# Reading mutations in a minibinder against MalK

The surface this binder covers on MalK, the trehalose/maltose import ATP-binding protein, is a run of largely hydrophobic strands flanked by helices and loops. The 68-residue minibinder pairs its first and third strands with the target's, and its two helices rest on neighboring side chains. All structures and binding effects here are predictions from computer models, not measurements.

Target sequence: MISPTSGTVVIKGHNVKESPCEVRRVTGVISHETYLYQDLTARENLLFFGRMYGMSKDRIEQRINELIELIGLQYRLDDRVSTFSRGMKQRLSIARAVLHDPELLLLDEPYTGLDQHASAVFDKLLFDLNISDKTQIMISHDIERGTALAHRVIILYRGGIVYETSTDEIEDINQFRKKYEHYVSEV

Starting binder: SPPEPIVLIIRPGDDDIDPPEEQRPRVRRPGIEIEVRNVRELREIMRFLAGASPEEYRDFLRRVLGRN

Every mutation is in the binder. Each design is made from and compared with the working design, the best so far, and its mutations are kept only where stated.

## Design 1: I10L

Would I10L be a gain or a loss for binding to MalK?

Prediction: Neither one. In the binder's first strand, I10 touches target I143 and V153 and pairs its backbone with target I154 and L156. Leucine keeps all this and adds target H141, I155 and Y180. The site seems to accept either branched hydrophobic shape.

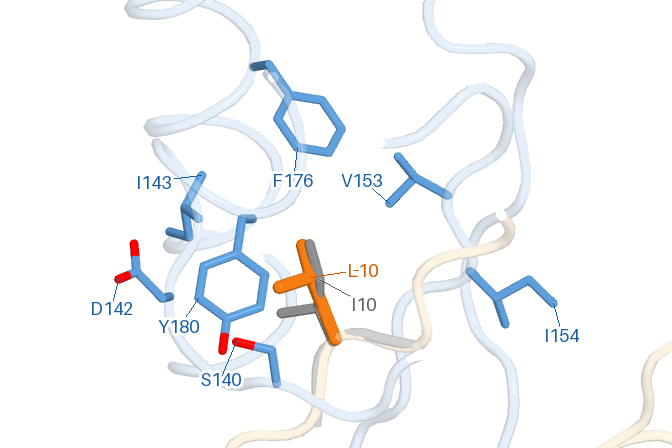
I10L near target I143, V153 and Y180, with the old side chain gray, the new one orange and target residues blue. Dashes in these pictures mark polar contacts in a single prediction; the description keeps to bonds found in a majority of the models.

## Design 2: P12I and V64Q

A colleague thinks P12I with V64Q binds more poorly than the working design. Is that true?

Prediction: No, binding is comparable. Binder loop residue P12 rests on target L156 and V184. Isoleucine, which restores a backbone NH, hydrogen-bonds with target L156 and R158 and touches Y157, Y180, Y183 and V184. In the binder's second helix, Q64 meets target R51 as valine does.

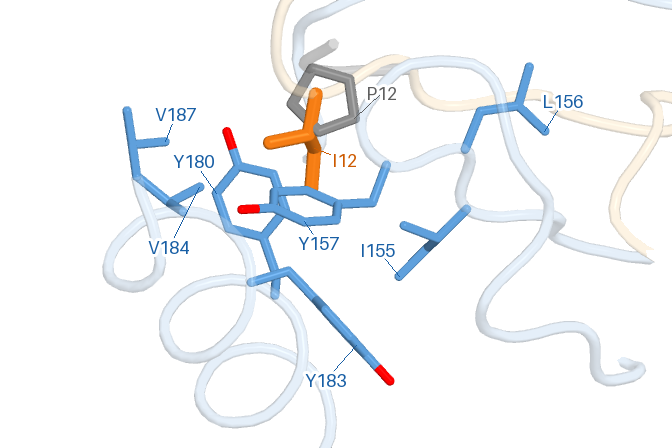
P12I near target L156, Y157, Y180 and V184.

## Design 3: L49K

True or false: with L49K, the binder no longer binds as well as the working design.

Prediction: True, it binds less well. In the binder's first helix, L49 nestles against target V23, R24 and T27, whereas lysine only grazes target M1 and R24. A positive charge probably fits poorly in a partly hydrophobic site beside an arginine.

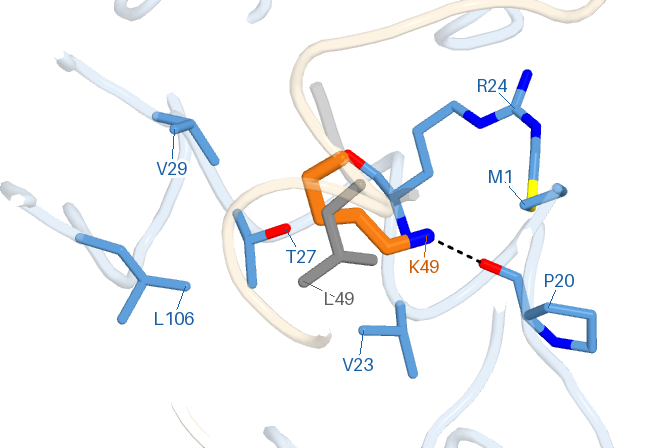
L49K near target V23, R24 and T27.

## Design 4: I34T and R37E

Could I34T with R37E weaken the interaction?

Prediction: Yes, it likely weakens it greatly. In the binder's third strand, T34 still meets target V9, but with less hydrophobic surface than isoleucine. Binder loop position 37 goes from brushing target S6 to brushing G159 and G160 as the binder resettles. Either mutation could be responsible.

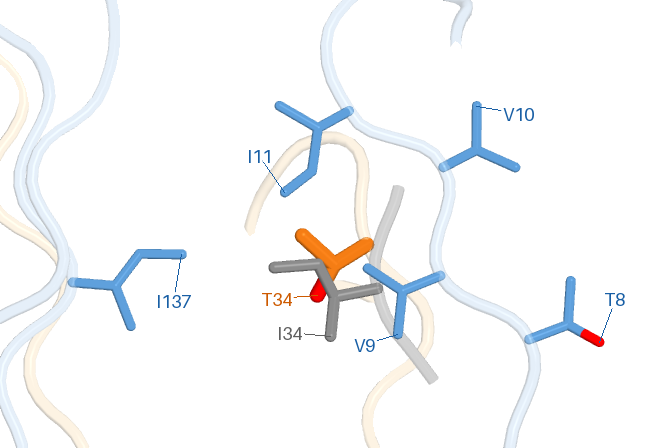
I34T near target V9, I11 and I137.

## Design 5: E44D and L65N

Would E44D with L65N be a gain or a loss?

Prediction: Neither one. The binder's first-helix E44 only skims target P4, and its second-helix L65 leans on target E44. Neither replacement holds a lasting contact, and binder R67 loses its salt bridge to target E44. These contacts appear dispensable here.

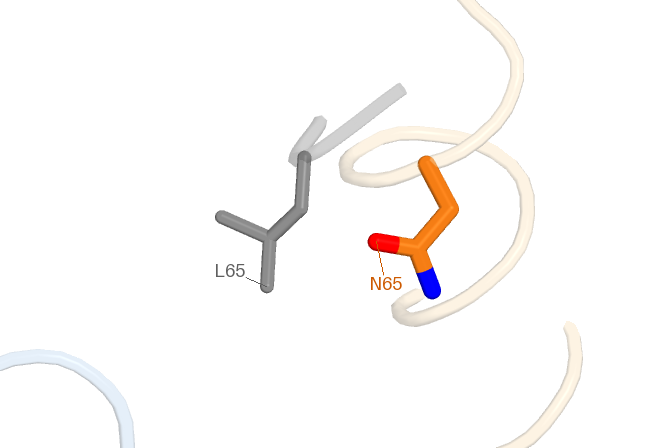
L65N, with the old binder overlaid on the new pose and no target residue close enough to draw.

## Design 6: L42V and E56R

Is my colleague right that L42V with E56R binds more poorly?

Prediction: No, binding is comparable. In the binder's first helix, the smaller V42 still reaches target I139. In the second, R56 keeps glutamate's contact with target M52 and adds target F48. Both long side chains offer a hydrocarbon stem, which may matter more here than charge.

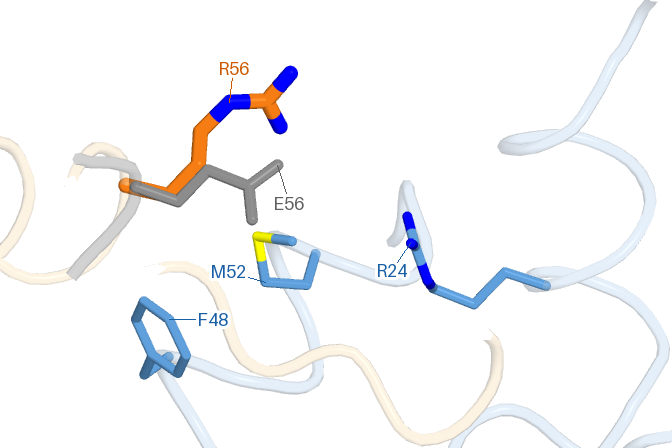
E56R near target R24, F48 and M52.

## Design 7: I10L and F48A

True or false: with I10L and F48A, the binder binds less well.

Prediction: False; it binds better, and this becomes the working design. Binder L10 again adds target H141, I155 and Y180. In the first helix, binder F48 lies against target I2, P20 and R24, while alanine makes no consistent contact. Since I10L alone is neutral, F48A or the combination probably accounts for the improvement, though the contacts do not show how.

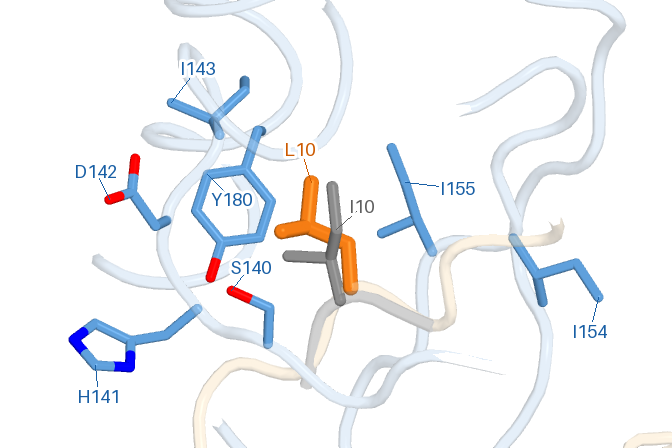
I10L near target H141, I143, I155 and Y180.

## Design 8: I9V and A50S

Could I9V with A50S weaken the interaction?

Prediction: Yes, it likely does. In the binder's first strand, valine keeps I9's backbone pairing and its contacts with target I139 and L156, but loses target I137. In the first helix, S50 puts a hydroxyl where alanine meets target V29 and Y35. Both trade away hydrophobic character, so either may contribute.

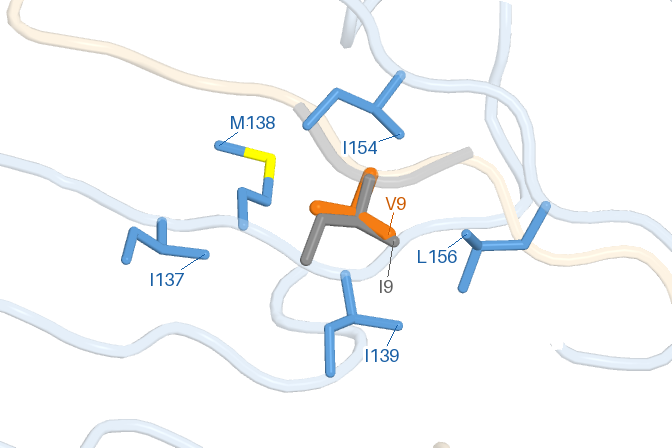
I9V near target I137, I139 and L156.

## Design 9: I34N

Would I34N be a gain or a loss?

Prediction: A large loss. Binder I34 sits against target V9, but asparagine merely brushes target T8, V9 and V10, and the binder changes position. This lone mutation suggests that the site needs a hydrophobic side chain. Asparagine is also a poorer strand former.

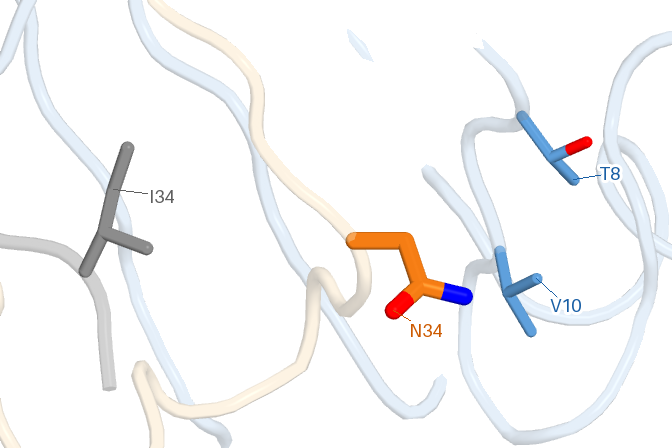
I34N near target T8 and V10, with the old binder overlaid on the new pose.

## Design 10: E33M and R67F

My colleague expects E33M with R67F to bind more poorly. Do you agree?

Prediction: Yes, much more poorly. In the binder's third strand, M33 keeps the backbone bond to target V10 and adds side-chain contact. Near the binder's end, F67 gives up the salt bridge to target E44, and elsewhere binder R11 loses its bridge to target E109. Design 5 tolerates losing the former, so the size of this drop is not clearly explained.

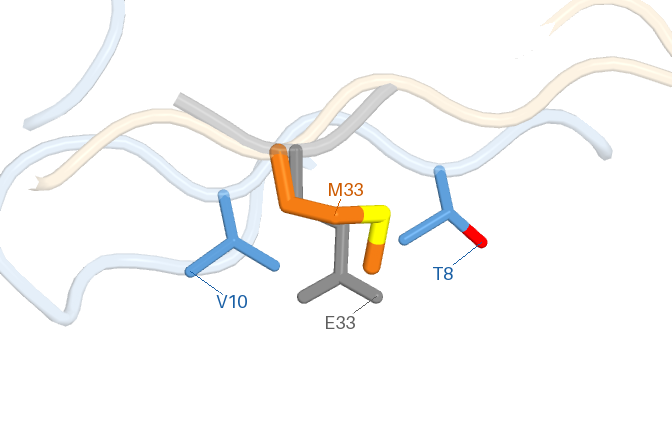
E33M near target T8 and V10.

## Design 11: I34T and L49Q

True or false: with I34T and L49Q, the binder no longer binds as well.

Prediction: True, it binds far less well. Binder T34 keeps target V9 and adds I137. Binder Q49 retains target V16, V23 and R24, hydrogen-bonding to the R24 backbone, but loses T27. Neither mutation is isolated, though the result fits the other polar substitutions at both positions.

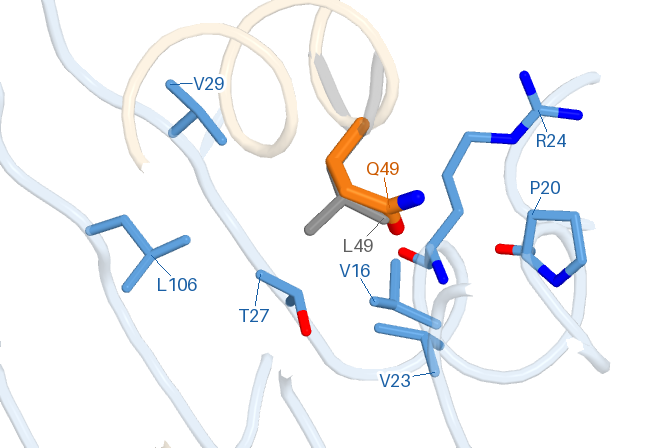
L49Q near target V16, V23, R24 and T27.

## Design 12: I17T and P19N

Could I17T with P19N weaken the interaction?

Prediction: Yes, it likely does. In the loop after the binder's first strand, I17 leans on target R158, and P19 on target G159 and G160. Both contacts vanish and the binder moves. Lost hydrophobic surface or lost proline rigidity could be the cause.

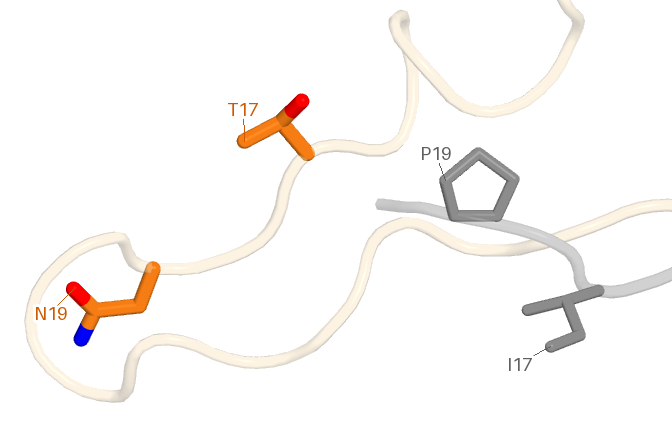
P19N and I17T, with the old binder overlaid on the new pose and no target residue close enough to draw.

## Design 13: I9L and G31N

Would I9L with G31N be a gain or a loss?

Prediction: Neither one. Binder position 9 leaves target I137, I139 and L156 for H141, I143, V153 and Y180, previously the partners of binder L10. The strand seems to slide by one residue while keeping leucine in that site. Binder loop residue N31 preserves glycine's backbone bond to target K12 and adds side-chain contact.

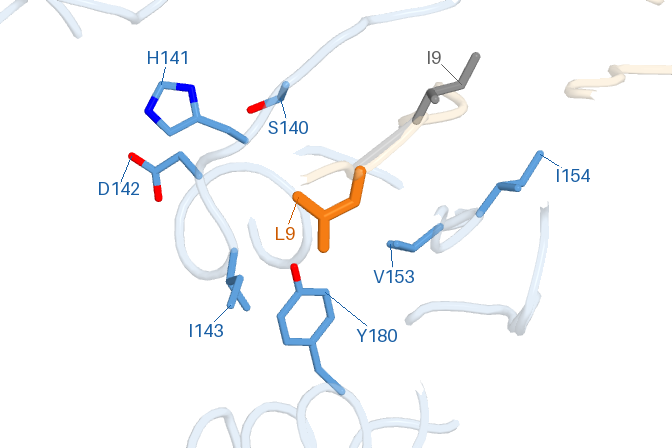
I9L near target H141, I143, V153 and Y180.

## Design 14: P5T

Is it true, as my colleague thinks, that P5T binds more poorly?

Prediction: No, it binds more strongly, and this becomes the working design. Early in the binder's first strand, P5 pairs with target Q136 and touches H151. Threonine instead pairs with target H151 and R152 and touches Q136, L149 and A150, largely taking over from binder I6. The strand again appears to slide, which in design 13 brings no predicted gain. Threonine's backbone NH and preference for strands may make the difference.

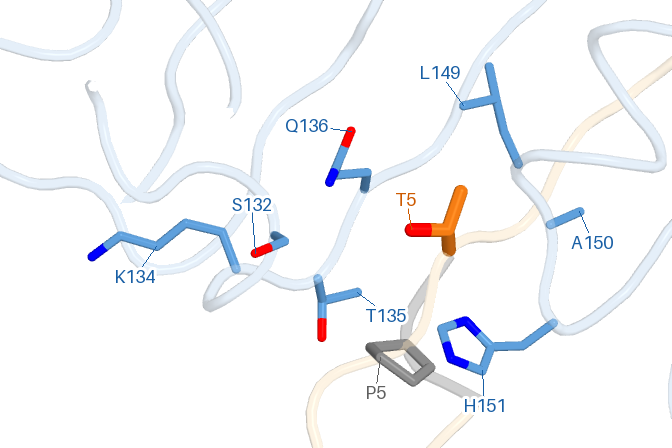
P5T near target Q136, L149, A150 and H151.

## Design 15: I45R

True or false: with I45R, the binder no longer binds as well.

Prediction: False; it binds about as well. In the binder's first helix, I45 touches target V9. Arginine gives that up and lies near the like-charged target K17. Both changes look unfavorable, so the contacts do not explain the tolerance.

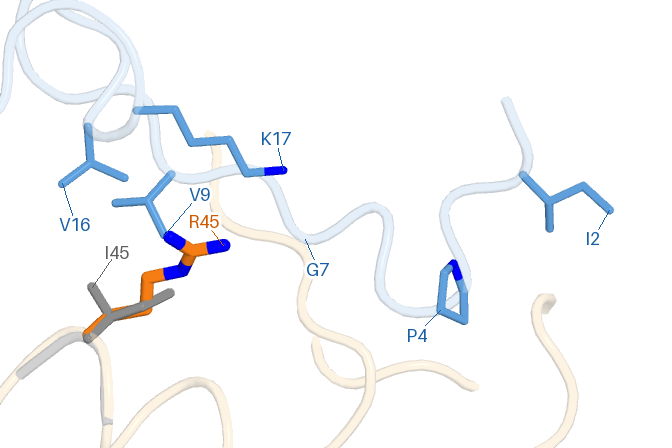
I45R near target V9 and K17.

## Design 16: V27I

Could V27I weaken the interaction?

Prediction: Unlikely; it should stay similar. In the binder's second strand, valine and isoleucine both meet target I137. Each is hydrophobic and suits a strand, and the extra carbon finds no new partner.

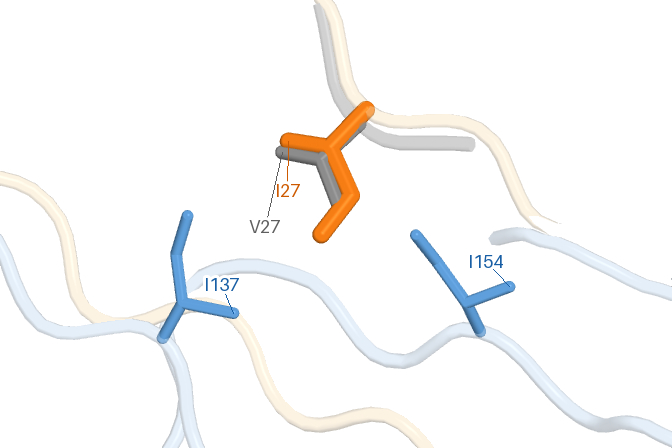
V27I near target I137 and I154.

## Design 17: R11P

Would R11P be a gain or a loss?

Prediction: Neither one. Just past the binder's first strand, R11 now only skims target Y157 and V184, while proline settles against Y157. With the strand in this alignment, arginine apparently has little to lose.

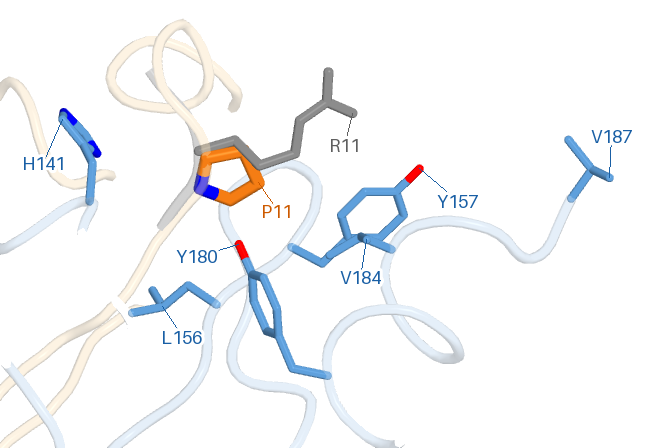
R11P near target Y157 and V184.

## Design 18: R11Y

My colleague thinks R11Y binds more poorly. What is your opinion?

Prediction: Yes, your colleague's view matches the model. Unlike the loosely placed arginine, binder Y11 hydrogen-bonds to target E109, pairs with S140 and touches I139 and L156. However, binder T5 now pairs with target Q136, and binder P3 leaves target D133 and K134. Tyrosine may pull the strand back to its earlier alignment, undoing the predicted benefit of P5T.

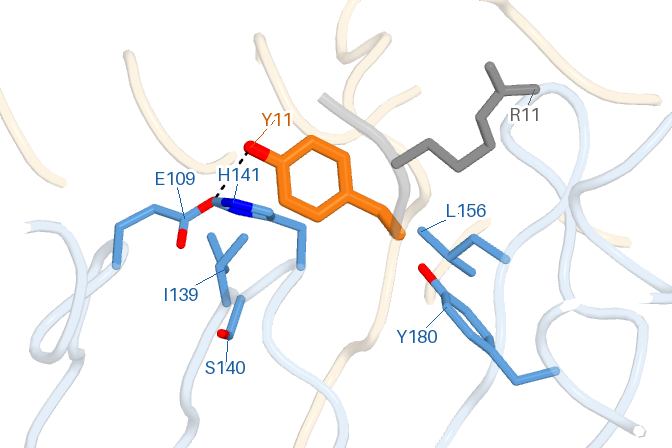
R11Y near target E109, I139, S140 and L156, with the old binder overlaid on the new pose.

## The resulting binder

The best overall is design 14, carrying P5T, I10L and F48A. Its interface is modelled with confidence, and it is predicted to bind far better than the starting binder.

Final sequence: SPPETIVLILRPGDDDIDPPEEQRPRVRRPGIEIEVRNVRELREIMRALAGASPEEYRDFLRRVLGRN

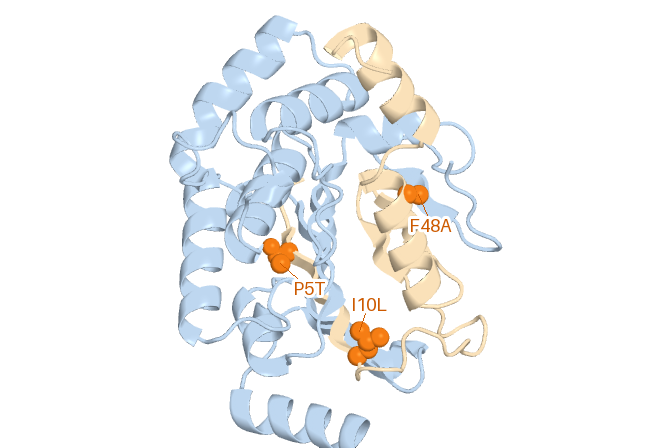
The final complex, with the target pale blue, the binder pale orange and side chains that differ from the start as orange spheres.

## What MalK wants from a binder

The predictions favor a first strand that pairs with target Q136 to S140 on one side and H151 to L156 on the other. Threonine suits binder position 5, followed by hydrophobic residues through position 10, with I9 facing target I143 and V153.

They also favor hydrophobic side chains at binder position 34, against target V9, and at position 49, against target V16, V23 and R24. Binder I17 and P19 are best kept together over target R158 to G160. Alanine is preferred to phenylalanine at binder position 48, at least alongside L10, while positions 27 and 45 tolerate the changes tried.

The models argue against polar replacements at binder positions 34 and 49, tyrosine at 11, and the pairs I9V with A50S and E33M with R67F. Added contacts do not by themselves improve predicted binding, so check what each mutation does to the alignment of the whole strand.